# A nanobody against a lipocalin-like domain

The target is a lipocalin-like domain-containing protein from Spirosomataceae, and the sequence here may be one domain of it. The site lies almost entirely on β-strands, where threonine, serine and glutamine mix with valine, leucine and alanine.

Target sequence: MKRIALFLLLLAGVALSCKKSGGTDNVTPVDPRDRMVGSYTVGGQISITSGSRTLTPTSFSGTVGVTKSTQPTELYLDFDLQSGKERLTASLKDSSFTVLDKKTEPIILNGTSFVGQYTATGQFLREGKDQKFTFVSVSQDVDLKKLTAITGTKK

Starting nanobody: EVQLVESGGGVVQPGGSLRLSCAASGSTSNIALMAWYRQAPGKQRELVALIFSPGKTDSADSVKGRFTISRVNAKDTVYLQMNSLRPEDTALYYCYMVRVRDAVISEYWGQGTLVTVSS

A model of the two together, with the target as the first chain:
């Protein structure tokens, strides 16, 4: 008959003993999304490659709205580009992010639409007082690749 | 400009392993993407594996579980570890890198390194 179990289950740690005394200690975590949220003016390029042949890149401009999602480490990216509007959800780790909720993107070549497998990442960065981001996505179908690059600056 | 130099190709038996490396030099700031492509005789060049900065990877279905792309952050060097090689992996393997600066895409290709898988 075992009599040991409850003693081992009472290992409640003392989690609060590391607090400093006095009123000057700032223990409130900063939400890194706070400085990232806002409206960004963006410019970008699309490059399409078929096999070894790359088509002339096309440039575009627009805006991206960055807002917090209900998940504490996620952001909404609201693209308003010449090609249309789209919301993406991004998972933020430090200053880097990965798009979560988009898995495919069409690649249009000579009027034919191909379904490419989609991956996108980016980074937030500061340049002086400016809050910026970079964003790169790839959509790939066999030997057909659509590369999109975007740089944004917060208004 | 960015210059890419591949190495590590050679002749190997089926089931063997090789490690390809690609070193970047020149204006290597803002490299957003590194990849390996391959072109077998009579076929189109195809993507093998890619790695984004800051490290997300993807690979072709035909090589998943056998090939692994990795990078050394401080050296702008990308590797392709190739295991369980098959004759159909025989191809010229190209290093590829994308630089993005001020929303401008610049794409760079190496000259290729030959991998031959034969008994």
């Amino acid at each position: 008959m075992k009599r040991i179990a409850l003693f081992l289950l009472l290992l409640a740690g003392v989690a609060l003993s590391c607090k400093k005394s006095g009123g000057t200690d700032n223990v409130t975590p900063v939400d890194p999304r706070d400085r990232m949220v806002g409206s960004y003016t963006v410019g970008g390029q699309i490059s399409i490659t078929s096999g070894s042949r790359t088509l002339t890149p096309t440039s575009f401009s627009g805006t991206v709205g960055v807002t917090k999602s209900t998940q504490p480490t996620e952001l909404y990216l609201d693209f308003d580009l010449q090609s249309g509007k789209e919301r993406l959800t991004a998972s933020l780790k430090d200053s880097s992010f990965t798009v979560l909720d988009k898995k495919t993107e069409p690649i249009i070549l000579n009027g034919t639409s191909f379904v490419g497998q989609y991956t996108a990442t980016g980074q937030f960065l500061r340049e002086g007082k400016d809050q910026k981001f970079t964003f790169v996505s790839v959509s790939q179908d066999v030997d057909l690749k659509k590369l999109t690059a975007i740089t944004g600056t917060k208004k | 400009e960015v210059q890419l130099v591949e190495s590590g190709g050679g002749v190997v038996q089926p089931g063997g392993s090789l490690r390809l490396s690609c070193a970047a030099s020149g204006s290597t700031s803002n490299i957003a993407l590194m990849a390996w492509y391959r072109q077998a005789p009579g076929k189109q060049r195809e993507l093998v594996a890619l790695i984004f900065s800051p490290g997300k990877t993807d690979s072709a279905d035909s090589v998943k579980g056998r090939f692994t792309i990795s990078r050394v952050n401080a050296k702008d060097t990308v590797y392709l570890q190739m295991n369980s090689l098959r004759p159909e992996d025989t191809a010229l393997y190209y290093c590829y890198m994308v630089r993005v600066r001020d929303a401008v895409i610049s794409e760079y290709w190496g000259q290729g390194t030959l991998v031959t898988v034969s008994s």

All structures and binding outcomes here are computational estimates, and none has been measured. Each mutant is made from the best design so far, called the parent, and compared with it. Numbering is sequential along each chain, without an antibody scheme.

## CDR3 along the strands

What happens when V100D puts a charge into CDR3?

Prediction: The mutant ranks far worse and is dropped. Binder Val100 rests against target Ala149, whereas the aspartate version has no reliable placement. A carboxylate probably pays too much for shedding water beside a nonpolar surface.

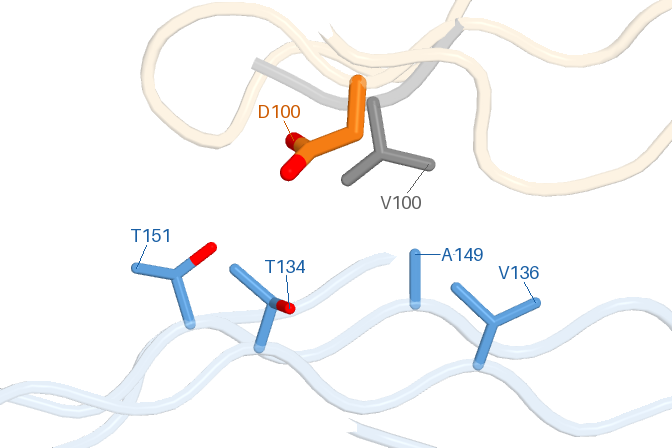
V100D laid onto the parent's pose, with the old side chain gray, the new one orange and target Thr134, Val136, Ala149 and Thr151 blue. Only one of the repeated predictions is pictured each time, with dashes for its possible hydrogen bonds; the discussion ignores those that don't recur across predictions.

How do V98W, A103N and I105L fare together?

Prediction: They come out far behind, so the parent stays. In the parent, Val98 meets target Leu147, Ala103 meets target Gly43, and Ile105 lies across target Gln45, Leu147 and Ala149. The backbones of binder Ala103 and Ile105 also hydrogen-bond to target Thr151 and Gln45, respectively. The mutant cannot be placed with confidence. Larger or differently branched side chains may disturb this close fit, though no single edit can be blamed.

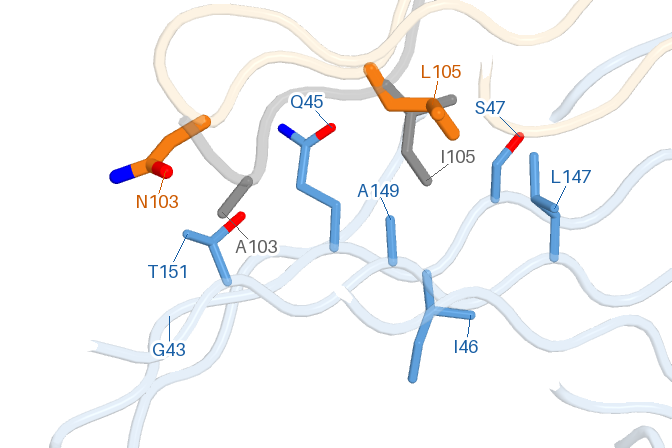
I105L and A103N laid onto the parent's pose, near target Gly43, Gln45, Leu147, Ala149 and Thr151.

What does an aromatic ring do, with V104Y?

Prediction: Binding is expected to be far weaker, and valine is kept. Binder Val104 only grazes target Gln45, yet with tyrosine the bound arrangement becomes uncertain. So slight a contact does not explain the loss.

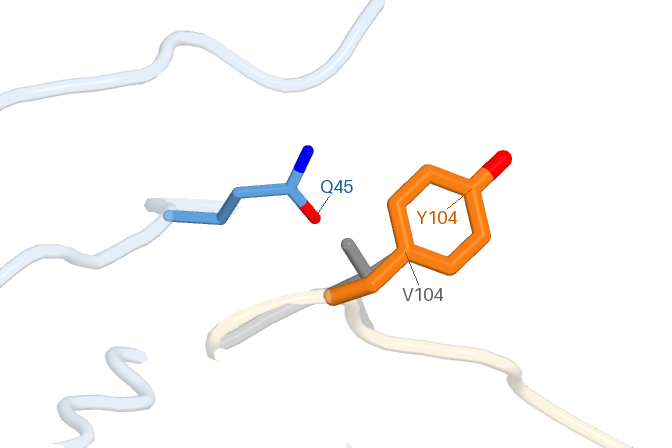
V104Y beside target Gln45.

## CDR2 and CDR3 across the site

Suppose S53L and P54H in CDR2 accompany A103G: what follows?

Prediction: This combination ranks worse and is set aside. Binder Ser53 brushes target Thr121 and Gln123, while binder Pro54 leans on target Ser96. No dependable complex emerges for the mutant. Losing proline and gaining glycine could loosen both loops, and glycine lacks the methyl group near target Gly43, but these effects cannot be separated.

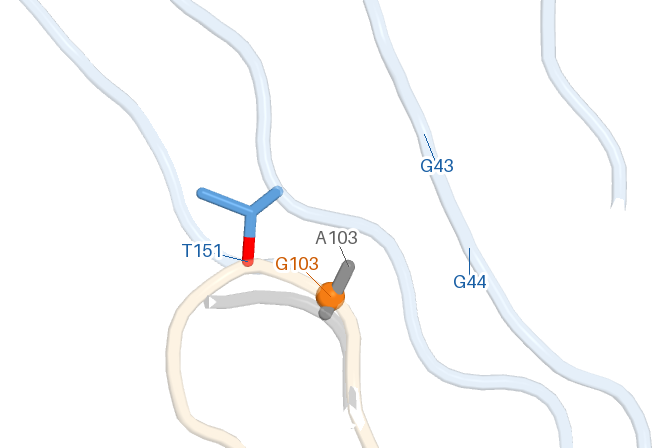
A103G beside target Gly43, Gly44 and Thr151.

And if that alanine grows instead, with A103V alone?

Prediction: The mutant is predicted to bind more weakly, so alanine remains. Its position on the target is unresolved. A branched side chain plausibly crowds target Gly43 and hinders the close approach needed for the backbone hydrogen bond to target Thr151.

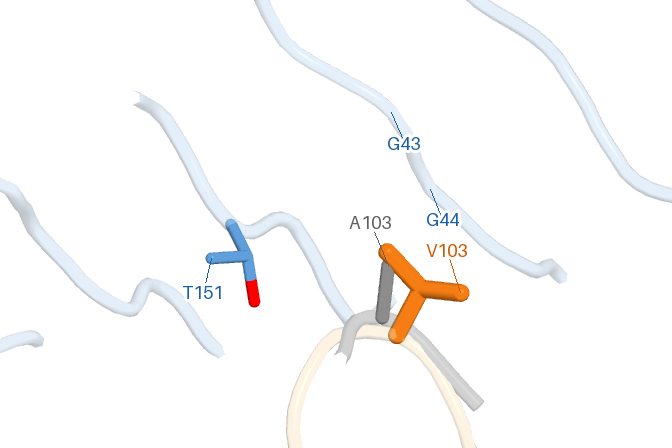
A103V beside target Gly43, Gly44 and Thr151.

What comes of putting leucines into CDR2, with F52L and P54L?

Prediction: The pair falls far behind and is discarded. The ring of binder Phe52 spans target Thr119, Thr121, Val136 and Val138, and binder Pro54 touches target Ser96. The mutant finds no convincing pose. The cause could be leucine's shape at either position, or the loss of proline's rigidity.

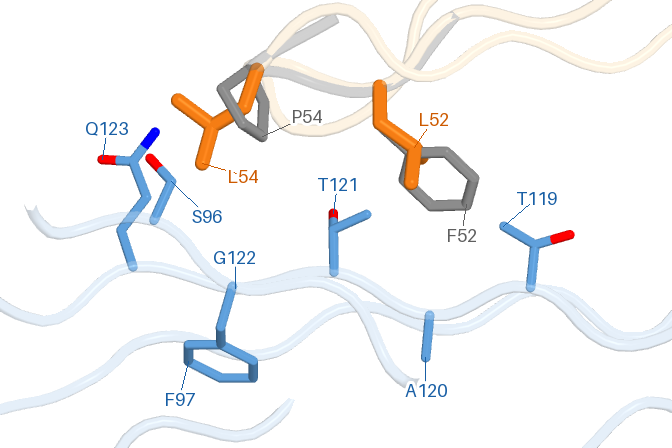
F52L and P54L laid onto the parent's pose, near target Ser96, Thr119, Thr121 and Gln123.

How does F52V do alongside D58N and V104L?

Prediction: It ranks about level with the parent, which is retained. Binder Val52 keeps only target Thr121 from the ring's contacts, but binder Asn58 now hydrogen-bonds to target Thr119, and binder Leu50 settles against that same threonine. Binder Leu104, like valine, hardly reaches target Gln45. Elsewhere the binder loses Pro54's contact with target Ser96, Lys56's with target Thr121, and Tyr96's hydrogen bond to target Lys145. Gains and losses seem to cancel, suggesting that the ring is replaceable.

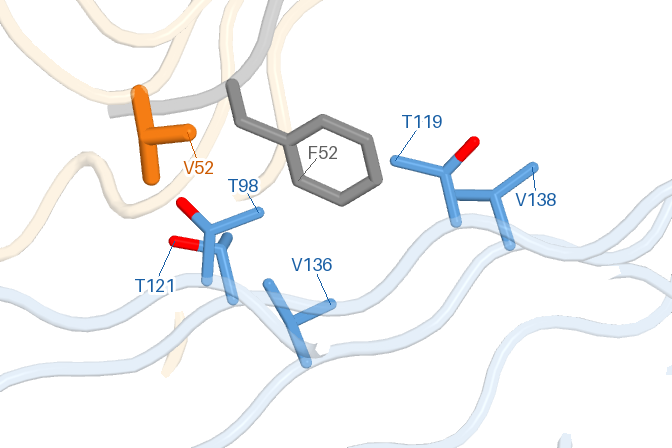
F52V among target Thr98, Thr119, Thr121, Val136 and Val138.

What about Y96V and V98L, near the beginning of CDR3?

Prediction: Much weaker binding is predicted, and neither edit is kept. Valine cannot supply the hydrogen bond from binder Tyr96 to target Lys145, and leucine changes the shape offered to target Leu147. Either could account for the lack of a well-defined complex.

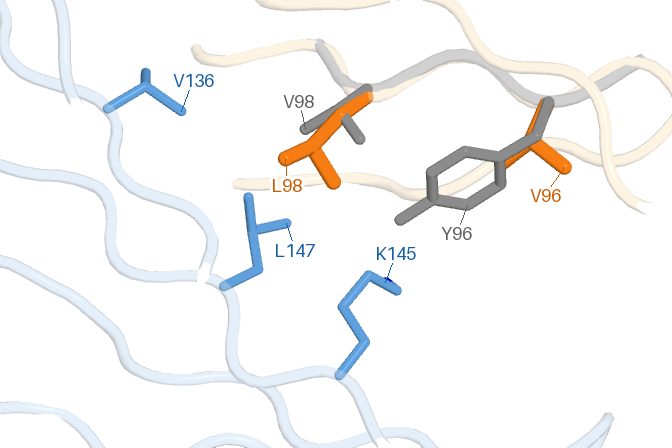
V98L and Y96V laid onto the parent's pose, near target Val136, Lys145 and Leu147.

Where do A32S, S53L and P54T leave the design?

Prediction: The mutant comes out far ahead and becomes the parent. Binder Thr54 keeps proline's contact with target Ser96, extends to target Thr121, Gly122 and Gln123, and hydrogen-bonds to that Thr121. Binder Leu53 lies against target Gln123, which serine only brushed. Binder Ser32 skims target Val136 as alanine did, and framework Gln44 gains a hydrogen bond to target Asp143.

The contacts point toward CDR2, where threonine offers both a methyl and a hydroxyl to a partly polar surface, but no edit is isolated. S53L also appears in an earlier mutant that ranks worse, so the accompanying edits matter.

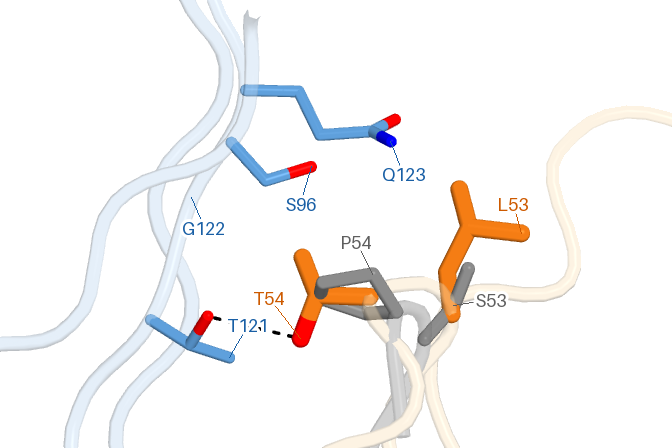
P54T and S53L beside target Ser96, Thr121, Gly122 and Gln123.

## Around target Thr98 and Lys145

What if F52T replaces the ring while E107Q removes a charge?

Prediction: Tighter binding is predicted, and both edits are carried forward. The pose shifts, with binder Thr52 hydrogen-bonding to target Thr98 and nestling against it and target Thr121. Binder Leu53 gains a backbone hydrogen bond to target Thr121 as binder Thr54 lets go of that residue, and binder Leu50 reaches target Thr119.

Binder Gln107 trades glutamate's salt bridge with target Lys145 for a hydrogen bond, loses the bond to target Ser47, and stays against target Leu147. A smaller residue at 52 may let CDR2 sit closer to the strands, although the share of each edit is unknown.

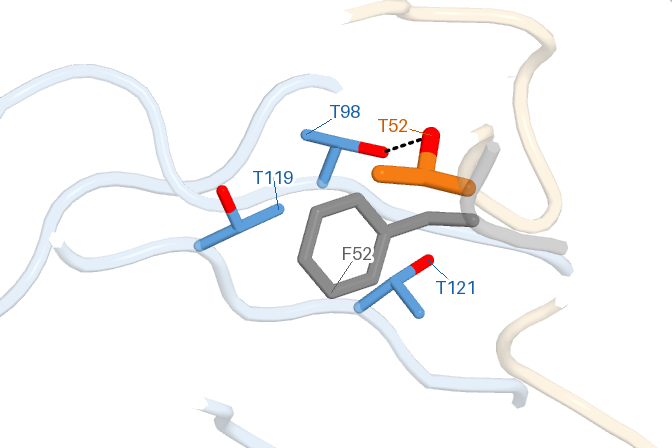
F52T with the old binder laid onto the new pose, near target Thr98, Thr119 and Thr121.

How does this parent respond to T54W, Y96F and A103T?

Prediction: The mutant ranks far worse and goes no further. In the shifted parent, Thr54 sits among target Lys93, Ser96, Phe97 and Thr98, hydrogen-bonding to the last. Tryptophan may be too large there, phenylalanine lacks the hydroxyl that bonds to target Lys145, and threonine may crowd target Gly43 and Gly44. Without a trustworthy pose, each explanation remains possible.

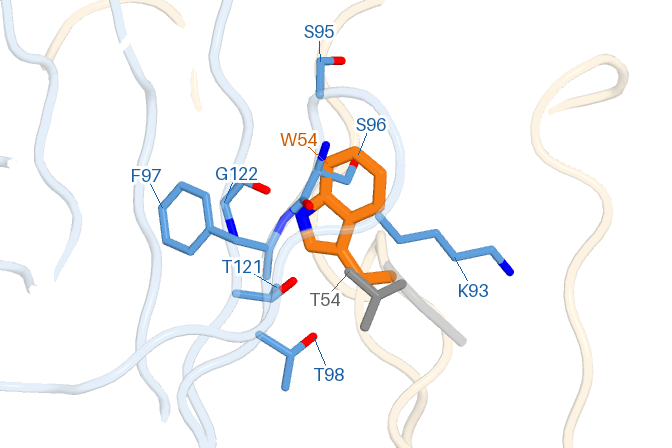
T54W laid onto the parent's pose, near target Lys93, Ser96, Phe97 and Thr98.

What does Q107L do on its own?

Prediction: It lands far behind, so glutamine stays. Binder Leu107 still touches target Leu147 but cannot hydrogen-bond to target Lys145. Since glutamate and glutamine both engage that lysine, a polar partner for it appears important.

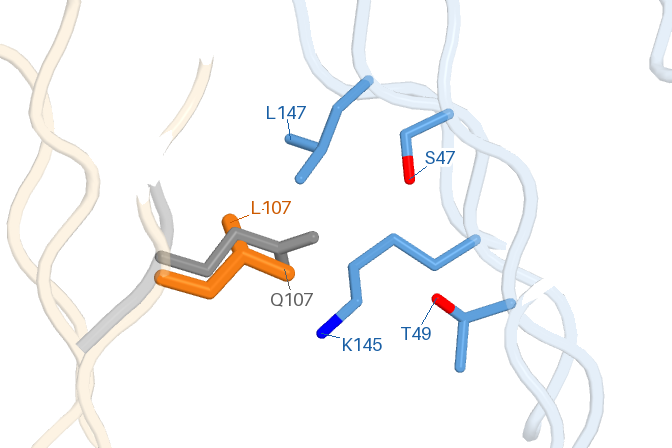
Q107L beside target Ser47, Thr49, Lys145 and Leu147.

And the polar exchanges T52N and R101S?

Prediction: Together they are predicted to bind far more weakly, leaving the parent unchanged. Binder Thr52 fits against target Thr98 and Thr121, whereas binder Arg101 scarcely meets target Thr151. The mutant has no clear binding geometry. Losing threonine's compact shape is a reasonable suspect, but the arginine may matter too.

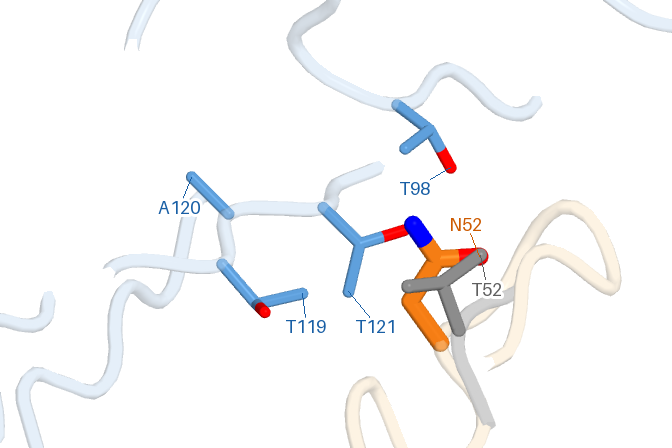
T52N laid onto the parent's pose, near target Thr98, Thr119, Ala120 and Thr121.

## CDR1 and its neighbours

What happens when N30G removes a side chain from CDR1?

Prediction: The mutant ranks better and takes over as parent. Binder Asn30 lightly touches target Gln123, Leu125 and Thr134, while glycine makes no lasting contact, and framework Gln44 loses its hydrogen bond to target Asp143. The contacts do not explain the gain, though glycine might ease the loop's turn.

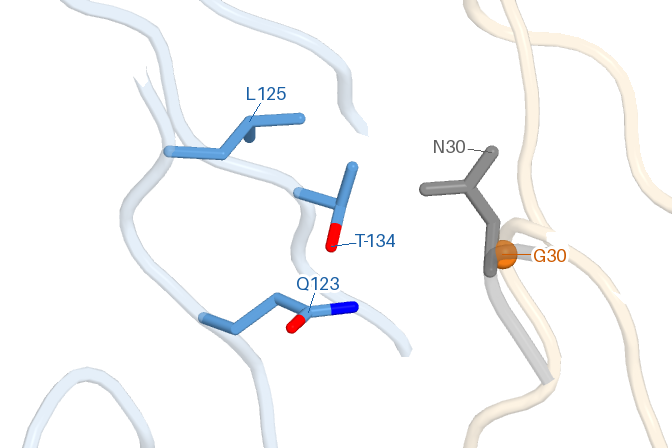
N30G near target Gln123, Leu125 and Thr134.

What does another glycine do, with S32G?

Prediction: This one comes out far behind, and serine is retained. Binder Ser32 only skims target Thr121 and Val136, yet the mutant cannot be positioned reliably. Perhaps a small side chain here helps CDR1 hold its shape.

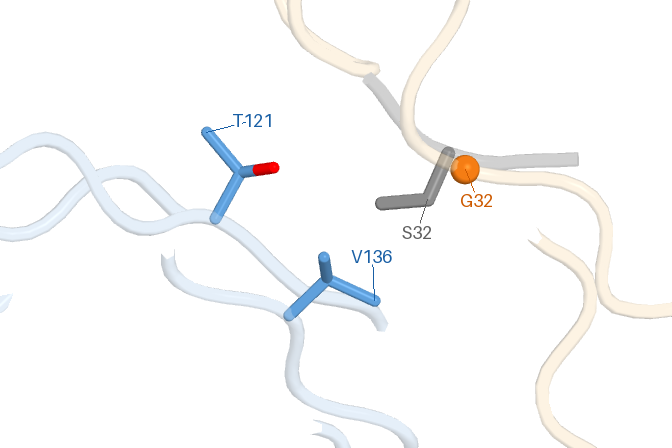
S32G near target Thr121 and Val136.

How do S32T, T52S and Y96L work in combination?

Prediction: They rank far worse, and the parent stands. Binder Thr32 makes fuller contact with target Thr121 and Val136, and framework Leu47 regains target Gln140. However, binder Ser52 keeps the hydrogen bond to target Thr98 without the packing, and binder Leu96 cannot bond to target Lys145. Binder Leu33 and Leu53 also stop packing against target Thr121. The losses apparently outweigh the gains, with no single edit shown responsible.

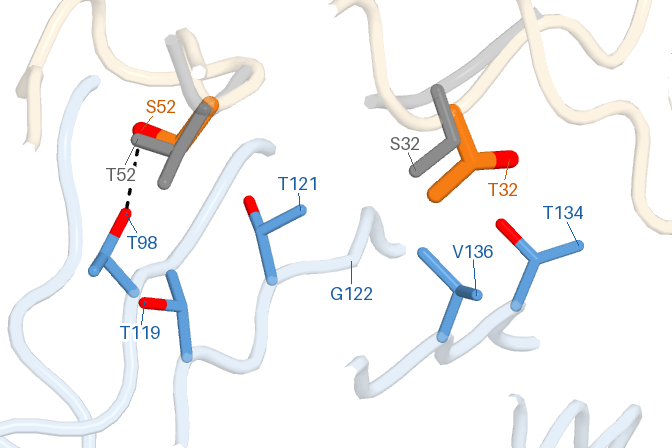
T52S and S32T near target Thr98, Thr119, Thr121 and Val136.

## The whole interface

The best design carries N30G, A32S, F52T, S53L, P54T and E107Q. It ranks far better than the starting nanobody, and its interface is predicted with confidence.

Final nanobody: EVQLVESGGGVVQPGGSLRLSCAASGSTSGISLMAWYRQAPGKQRELVALITLTGKTDSADSVKGRFTISRVNAKDTVYLQMNSLRPEDTALYYCYMVRVRDAVISQYWGQGTLVTVSS

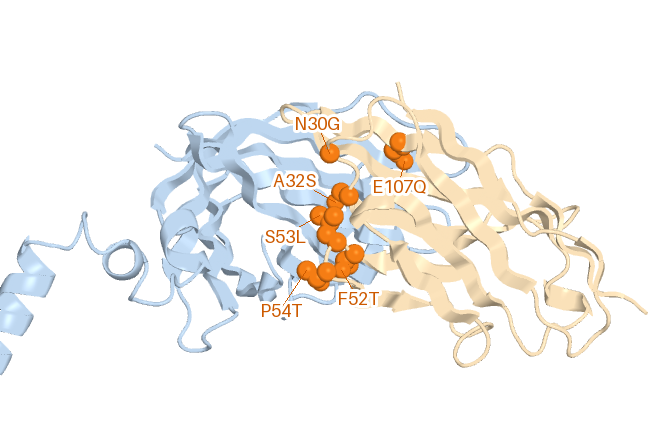
The final complex, with the target pale blue, the binder pale orange and the side chains that differ from the start as orange spheres.

What does this target want from a binder? In CDR2, the predictions favor compact side chains that both pack and hydrogen-bond: threonines at 52 and 54 around target Thr98. Between them, binder Leu53 lies along target Thr121 to Gln123. These residues arrive in groups of edits, so the support is for the combination.

In CDR3, they favor nonpolar Val98, Val100 and Ile105 over the patch formed by target Val136, Leu147 and Ala149, with alanine at 103 and backbone hydrogen bonds to target Gln45 and Thr151. Binder Tyr96 and Gln107 give target Lys145 polar partners. In CDR1, Leu33 covers target Thr121, Val136 and Val138, with glycine preferred at 30 and serine at 32.

The predictions argue against aspartate at binder position 100, a branched side chain at 103, tyrosine at 104, glycine at 32, and nonpolar replacements for the residues that hydrogen-bond to target Lys145.